The binder covers a largely helical surface, bordered by loops and strands, on a phage head-tail joining protein from Ligilactobacillus. It is an antibody Fv with chains VH and VL, each numbered sequentially. All structures and binding outcomes here are computed rather than measured.

Target: MRISAIDVGNIVKTLDEFDNTNTFIMREIPQTILESKKLPFAQITFLGNSPFDYASNFKRGELSESQIDIYVKDNKTGEKLTNSVEKALKNSDFEVYFTDFSTNYEYDFQVLRFRVRRYQIIK

Starting design and first running best: VH: QVQLVQSGAEVKKPGASVKVSCKASGYTDDEELINWVRQAPGQGLEWMGDILIDDGETQYDKKFQGRVTMTRDTSISTAYMELSRLRSDDTAVYYCARYLVGNIFSDDGVVWGQGTTVTVSS VL: DIQMTQSPSFLSASVGDRVTITCRASQGVLKGLAWYQQKPEKAPKRLIYAASKLVSGVPSRFSGSGSGTEFTLTISSLQPEDFATYYCQQILLSPYTFGQGTKLEIK

## Trial 1: VL Tyr96 to Ser

Q: VL Tyr96, in CDR-L3, hydrogen-bonds to target Asn10. Is predicted binding worse or better with Ser there?

A: Worse. The variant cannot be placed reliably on the target. Ser keeps a hydroxyl, but probably holds it too far away to reach target Asn10.

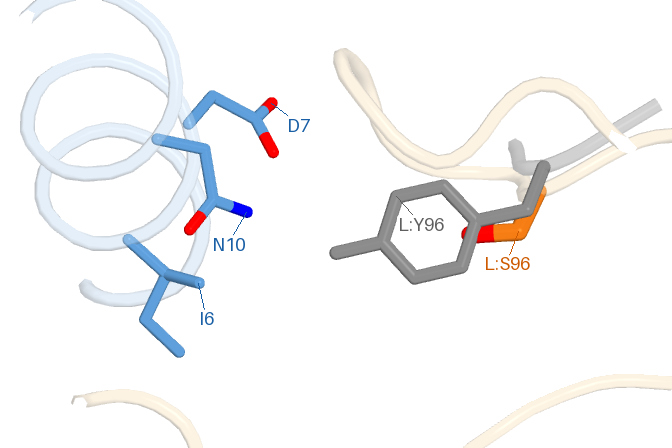
VL Tyr96 to Ser, with the old side chain gray, the new one orange, and target Ile6, Asp7 and Asn10 blue. Only one of the repeated predictions is pictured each time, with dashes for its possible hydrogen bonds; the text goes by what most predictions agree on, which may be fewer bonds.

## Trial 2: VH Leu52 to Met, VH Ser106 to Ile

Q: VH Leu52, in CDR-H2, rests against target Arg2 and Ile6, while VH Ser106, in CDR-H3, grazes target Asn20. Would Met and Ile, respectively, compromise the binder's hold?

A: Yes, the prediction is a weaker hold. The new contacts are uncertain, and either edit could be responsible: Met is more flexible than Leu, and Ile offers a polar neighbor no hydrogen bond.

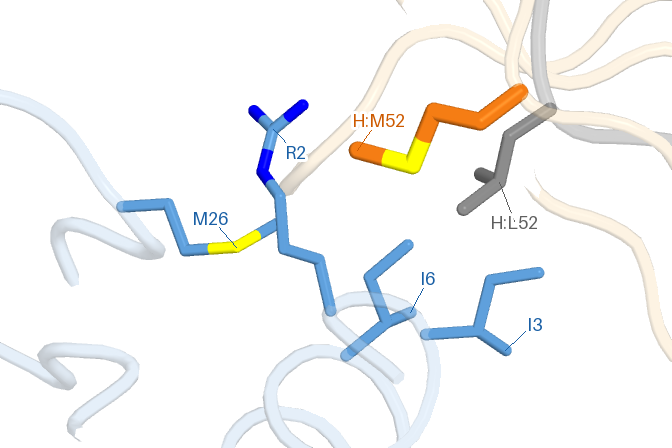
VH Leu52 to Met, with target Arg2, Ile3, Ile6 and Met26.

## Trial 3: VL Lys31 to Arg, VL Ser94 to Ile

Q: VL Lys31, in CDR-L1, forms a salt bridge with target Asp16, and the backbone of VL Ser94, in CDR-L3, hydrogen-bonds to target Asp7. With Arg and Ile in their places, is modelled binding tighter or looser than the running best's?

A: Looser, with no dependable picture of the complex. Arg keeps the charge and Ile keeps the backbone, so the trouble may be the shape of either larger side chain.

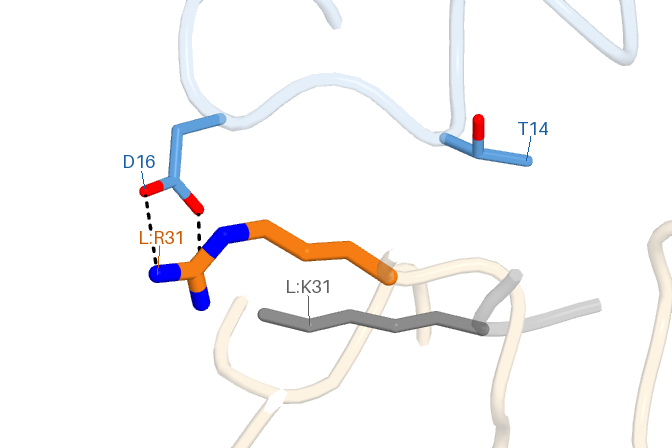
VL Lys31 to Arg, with target Thr14 and Asp16.

## Trial 4: VH Leu52 to Gln

Q: If you tried Gln in place of VH Leu52, against target Arg2 and Ile6, what would you anticipate?

A: A predicted decline. Where Gln would sit is unclear, but its polar amide is plausibly a poor partner for target Ile6 and the hydrocarbon stem of target Arg2.

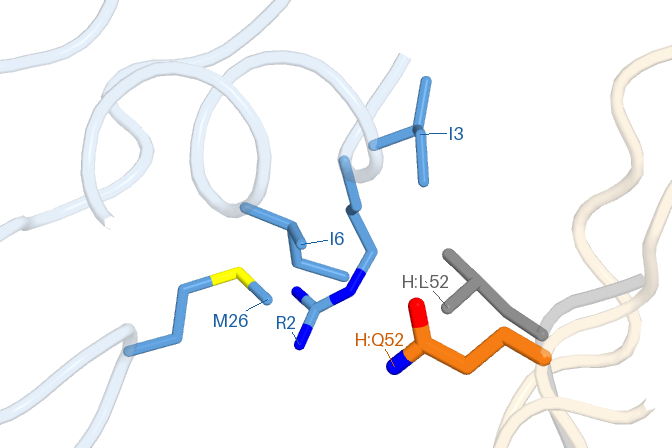
VH Leu52 to Gln, laid onto the running best's pose, with target Arg2, Ile3, Ile6 and Met26.

## Trial 5: VL Gln27 to His, VL Leu30 to Val

Q: In CDR-L1, VL Gln27 hydrogen-bonds to the backbone of target Asn91, and VL Leu30 leans on target Thr14 and Ala88. Does changing them to His and Val help or hurt?

A: It hurts predicted binding and leaves the arrangement in doubt. His may miss the hydrogen bond, or Val may be too short to reach its neighbors. The trial cannot separate the two.

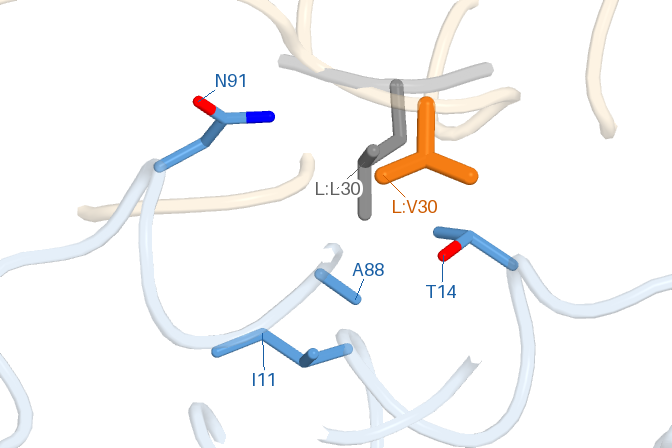
VL Leu30 to Val, with target Ile11, Thr14, Ala88 and Asn91.

## Trial 6: VH Leu52 to Glu

Q: VH Leu52 touches target Ile6 and the positively charged target Arg2. Is computed binding worse or better with a negatively charged Glu?

A: Worse, and no trustworthy contacts emerge. Target Arg2 already has salt bridges with VH Asp54 and VH Asp55, so another acid may crowd like charges together while giving up nonpolar packing.

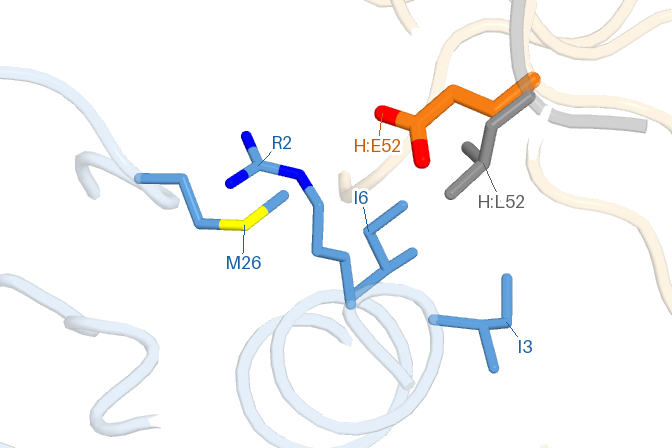
VH Leu52 to Glu, laid onto the running best's pose, with target Arg2, Ile3, Ile6 and Met26.

## Trial 7: VH Gln59 to Val, VL Leu93 to Tyr

Q: VH Gln59, in CDR-H2, brushes target Met1 and Ile3. VL Leu93, in CDR-L3, sits against target Asp7, Ile11 and Ser92. Would Val and Tyr, respectively, be likely to compromise the hold?

A: Unlikely; the predicted hold stays about the same, and neither edit is kept. Val makes no steady contact, while Tyr lies against target Asp93 and hydrogen-bonds to its backbone.

Elsewhere, VL Leu30 gains contact with target Ile11, but VH Leu33 leaves target Ile3, and target Arg2 loses its packing with VH Leu52 and its backbone hydrogen bond with VH Glu57. The gains and losses may cancel.

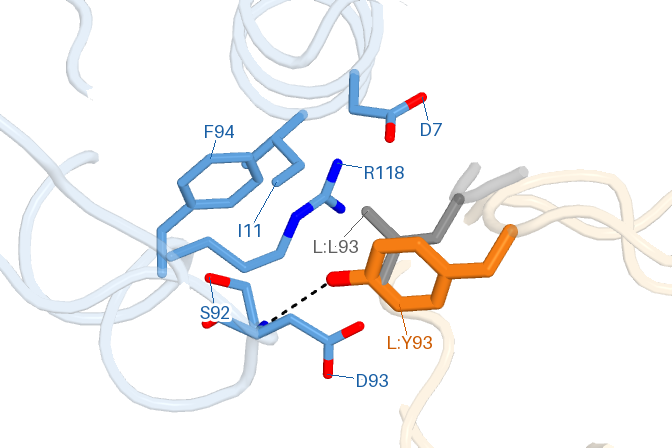
VL Leu93 to Tyr, with target Asp7, Ile11, Ser92, Asp93, Phe94 and Arg118.

## Trial 8: VH Leu52 to Ser, VH Gly102 to Tyr

Q: VH Leu52 meets target Arg2 and Ile6, and the backbone of VH Gly102, in CDR-H3, hydrogen-bonds to target Lys13. Is the variant with Ser and Tyr expected to bind more tightly or more loosely than the running best?

A: More loosely, with its position on the target unresolved. Ser may leave a gap where Leu packs, or the large Tyr ring may disturb CDR-H3.

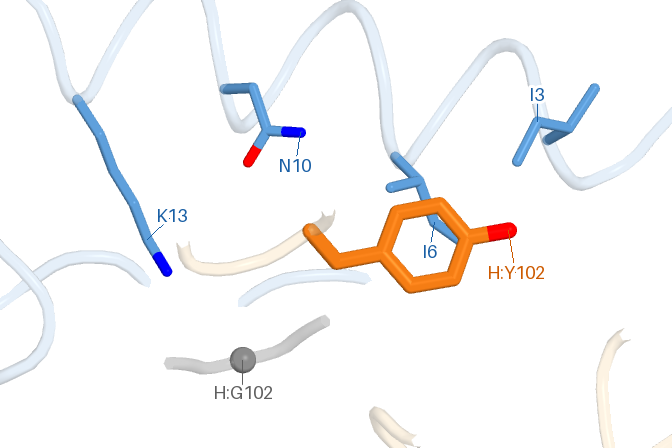
VH Gly102 to Tyr, laid onto the running best's pose, with target Ile3, Ile6, Asn10 and Lys13.

## Trial 9: VL Ile91 to Leu

Q: VL Ile91, in CDR-L3, only skims target Asn10. What outcome would you anticipate from Leu?

A: A decline in predicted binding, so the starting design is still the running best. There is no reliable model of the new complex, and the faint original contact does not explain the result.

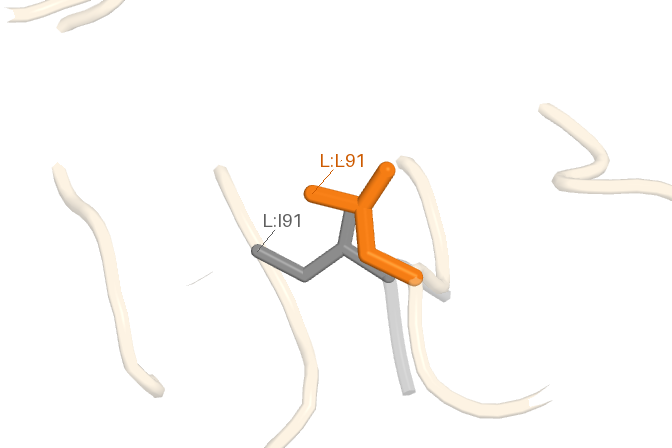
VL Ile91 to Leu, with no target residue close enough to draw.

## Trial 10: VH Glu31 to Ile, VH Asn103 to Glu

Q: VH Glu31, in CDR-H1, has no consistent target contact. VH Asn103, in CDR-H3, touches and hydrogen-bonds to target Asn20. Does replacing them with Ile and Glu help or hurt?

A: It helps in the prediction, and both edits enter the running best. VH Ile31 settles against target Met26. VH Glu103 only grazes target Lys13 and Asn20, and VL Tyr96 loses its hydrogen bond to target Asn10. The new nonpolar contact may outweigh the lost hydrogen bonds, though neither edit is tested alone.

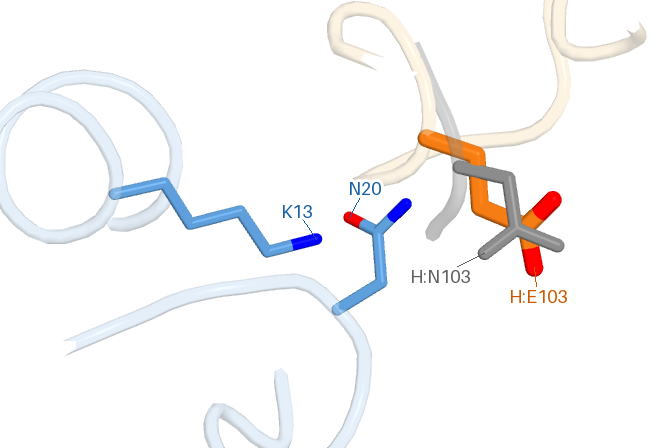
VH Asn103 to Glu, with target Lys13 and Asn20.

## Trial 11: VH Glu103 to Lys, VH Ser106 to Asp

Q: Both CDR-H3 residues lightly touch target Asn20, and VH Glu103 also brushes target Lys13. Is predicted binding worse or better with VH Lys103 and VH Asp106?

A: Far better, and both edits are carried forward. VH Asp106 presses against target Asn20 and hydrogen-bonds to it, while VH Val101 gains contact with target Ile25. VH Lys103 has the same glancing contacts as Glu. A carboxylate is a good hydrogen-bond acceptor, so renewed bonding to target Asn20 is a plausible cause, but the charge reversal at VH position 103 may contribute too.

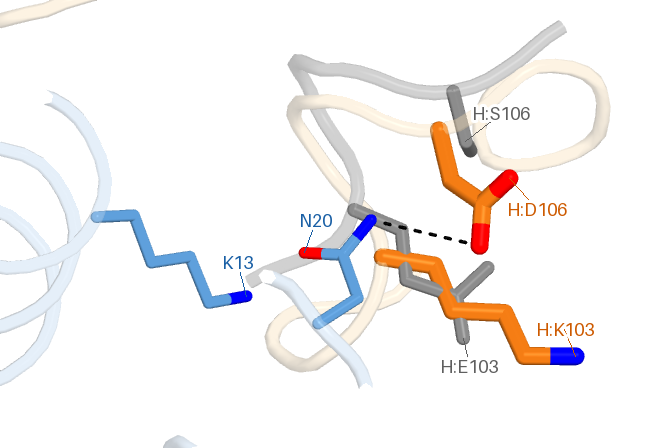
VH Glu103 to Lys and VH Ser106 to Asp, with target Lys13 and Asn20.

## Trial 12: VL Leu93 to Val

Q: VL Leu93 now rests on target Asp7 and Ile11. Would Val compromise the hold?

A: Yes, the computed hold is far weaker, and the binder's placement becomes uncertain. Val probably falls short of the helix. The larger Tyr is tolerated in trial 7, albeit alongside another edit, which fits a need for reach.

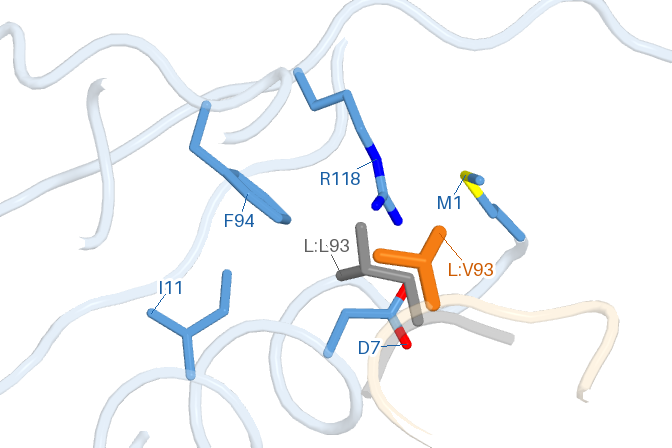
VL Leu93 to Val, with target Met1, Asp7, Ile11, Phe94 and Arg118.

## Trial 13: VH Asp106 to His

Q: VH Asp106 contacts and hydrogen-bonds to target Asn20. Is the His variant predicted to bind more tightly or more loosely than the running best?

A: More loosely. His hardly reaches target Asn20, and VL Lys31 loses its salt bridge with target Asp16. This single edit suggests that Asp itself matters, perhaps because its compact carboxylate can line up where a ring cannot.

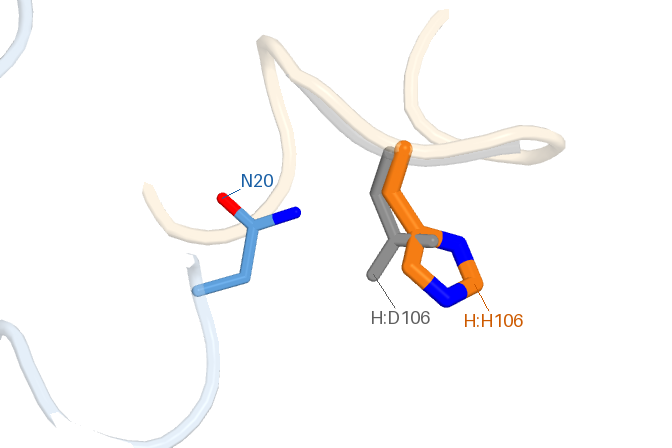
VH Asp106 to His, with target Asn20.

## Trial 14: VL Leu92 to Trp

Q: VL Leu92, in CDR-L3, nestles against target Asn10 and Ile11. If you tried Trp, what would you anticipate?

A: A large predicted decline. The new contacts cannot be read with confidence, but Trp's rigid double ring is probably too bulky for this spot on the helix.

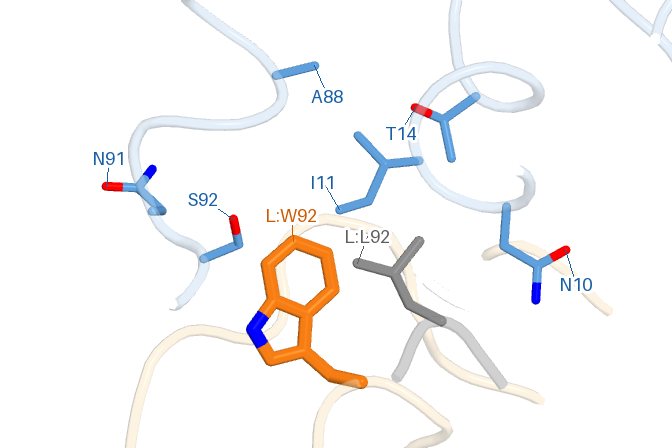
VL Leu92 to Trp, laid onto the running best's pose, with target Asn10, Ile11, Thr14, Ala88, Asn91 and Ser92.

## Trial 15: VH Thr58 to Leu, VL Tyr96 to Phe

Q: VH Thr58, in CDR-H2, just reaches target Met1, and VL Tyr96 now only skims target Ile6 and Asn10. Does swapping them for Leu and Phe help or hurt?

A: It hurts modelled binding greatly. Leu finds no stable partner, and Phe grazes target Asn10. VH Leu33 shifts from target Ile3 to target Met1, which VH Leu52 also picks up. Target Arg2 gains a salt bridge with VH Glu57, but loses its bridge with VH Asp54 and its packing with VH Asp55. That rearrangement may be the cost, and either edit could drive it.

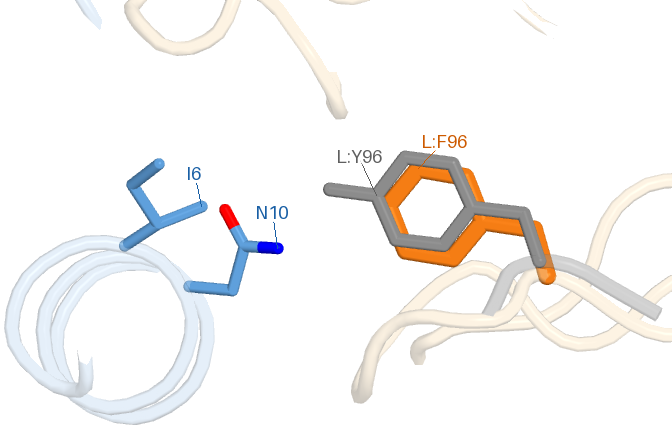
VL Tyr96 to Phe, with target Ile6 and Asn10.

## Trial 16: VH Gly102 to Asn

Q: VH Gly102 hydrogen-bonds to target Lys13 through its backbone. Is predicted binding worse or better with Asn?

A: Better, and the edit is kept. Asn preserves that bond, adds one to the backbone of target Ile25, and lies against target Ile25 and Arg27. Its small amide seems well suited to pairing with the backbone of a strand, extending the loop's reach beyond the helix.

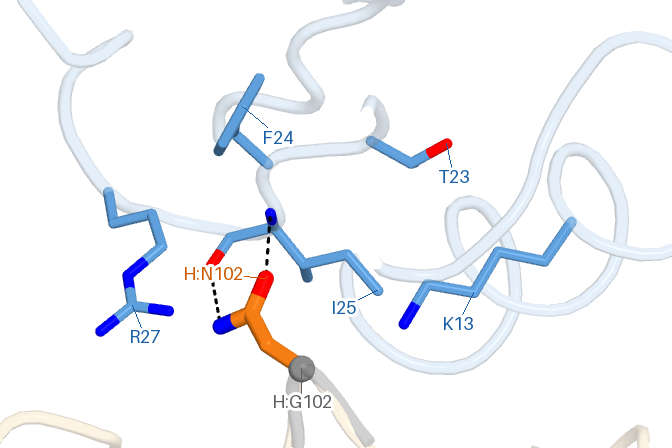
VH Gly102 to Asn, with target Lys13, Thr23, Phe24, Ile25 and Arg27.

## The overall best

The trial 16 variant ranks highest, with predicted binding far better than the starting design's. It differs only in VH: Glu31 to Ile, Gly102 to Asn, Asn103 to Lys and Ser106 to Asp.

Final design: VH: QVQLVQSGAEVKKPGASVKVSCKASGYTDDIELINWVRQAPGQGLEWMGDILIDDGETQYDKKFQGRVTMTRDTSISTAYMELSRLRSDDTAVYYCARYLVNKIFDDDGVVWGQGTTVTVSS VL: DIQMTQSPSFLSASVGDRVTITCRASQGVLKGLAWYQQKPEKAPKRLIYAASKLVSGVPSRFSGSGSGTEFTLTISSLQPEDFATYYCQQILLSPYTFGQGTKLEIK

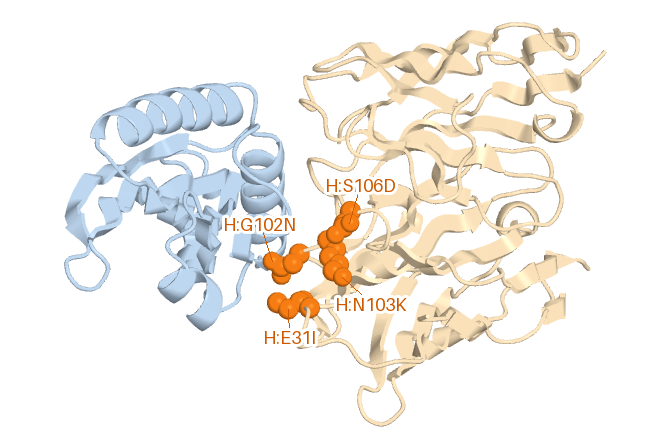
The whole final complex, with the target pale blue, the binder pale orange, and side chains that differ from the start as orange spheres.

## What this target wants

Along the target's first helix, the predictions favor nonpolar side chains of well-matched size. VH Leu33 covers target Ile3, VH Leu52 and VH Val101 meet target Ile6, and VH Phe105 spans target Asn10, Lys13 and Thr14. From the other chain, VL Leu92 meets target Asn10 and Ile11, and VL Leu93 meets target Asp7. The acids VH Asp54 and VH Asp55 pair with target Arg2.

Beside the helix, they favor short polar side chains: VH Asp106 for target Asn20 and VH Asn102 for the backbone of target Ile25. The best design also sets nonpolar VH Ile31 against target Met26 and acidic VH Asp29 against target Arg27.

The predictions argue against Gln or Glu at VH position 52 and His at VH position 106. In VL, they disfavor Leu at 91, extra bulk at 92, a shorter side chain at 93 and Ser at 96. Even mild swaps deserve caution, especially in CDR-L3, where no tested replacement improves predicted binding.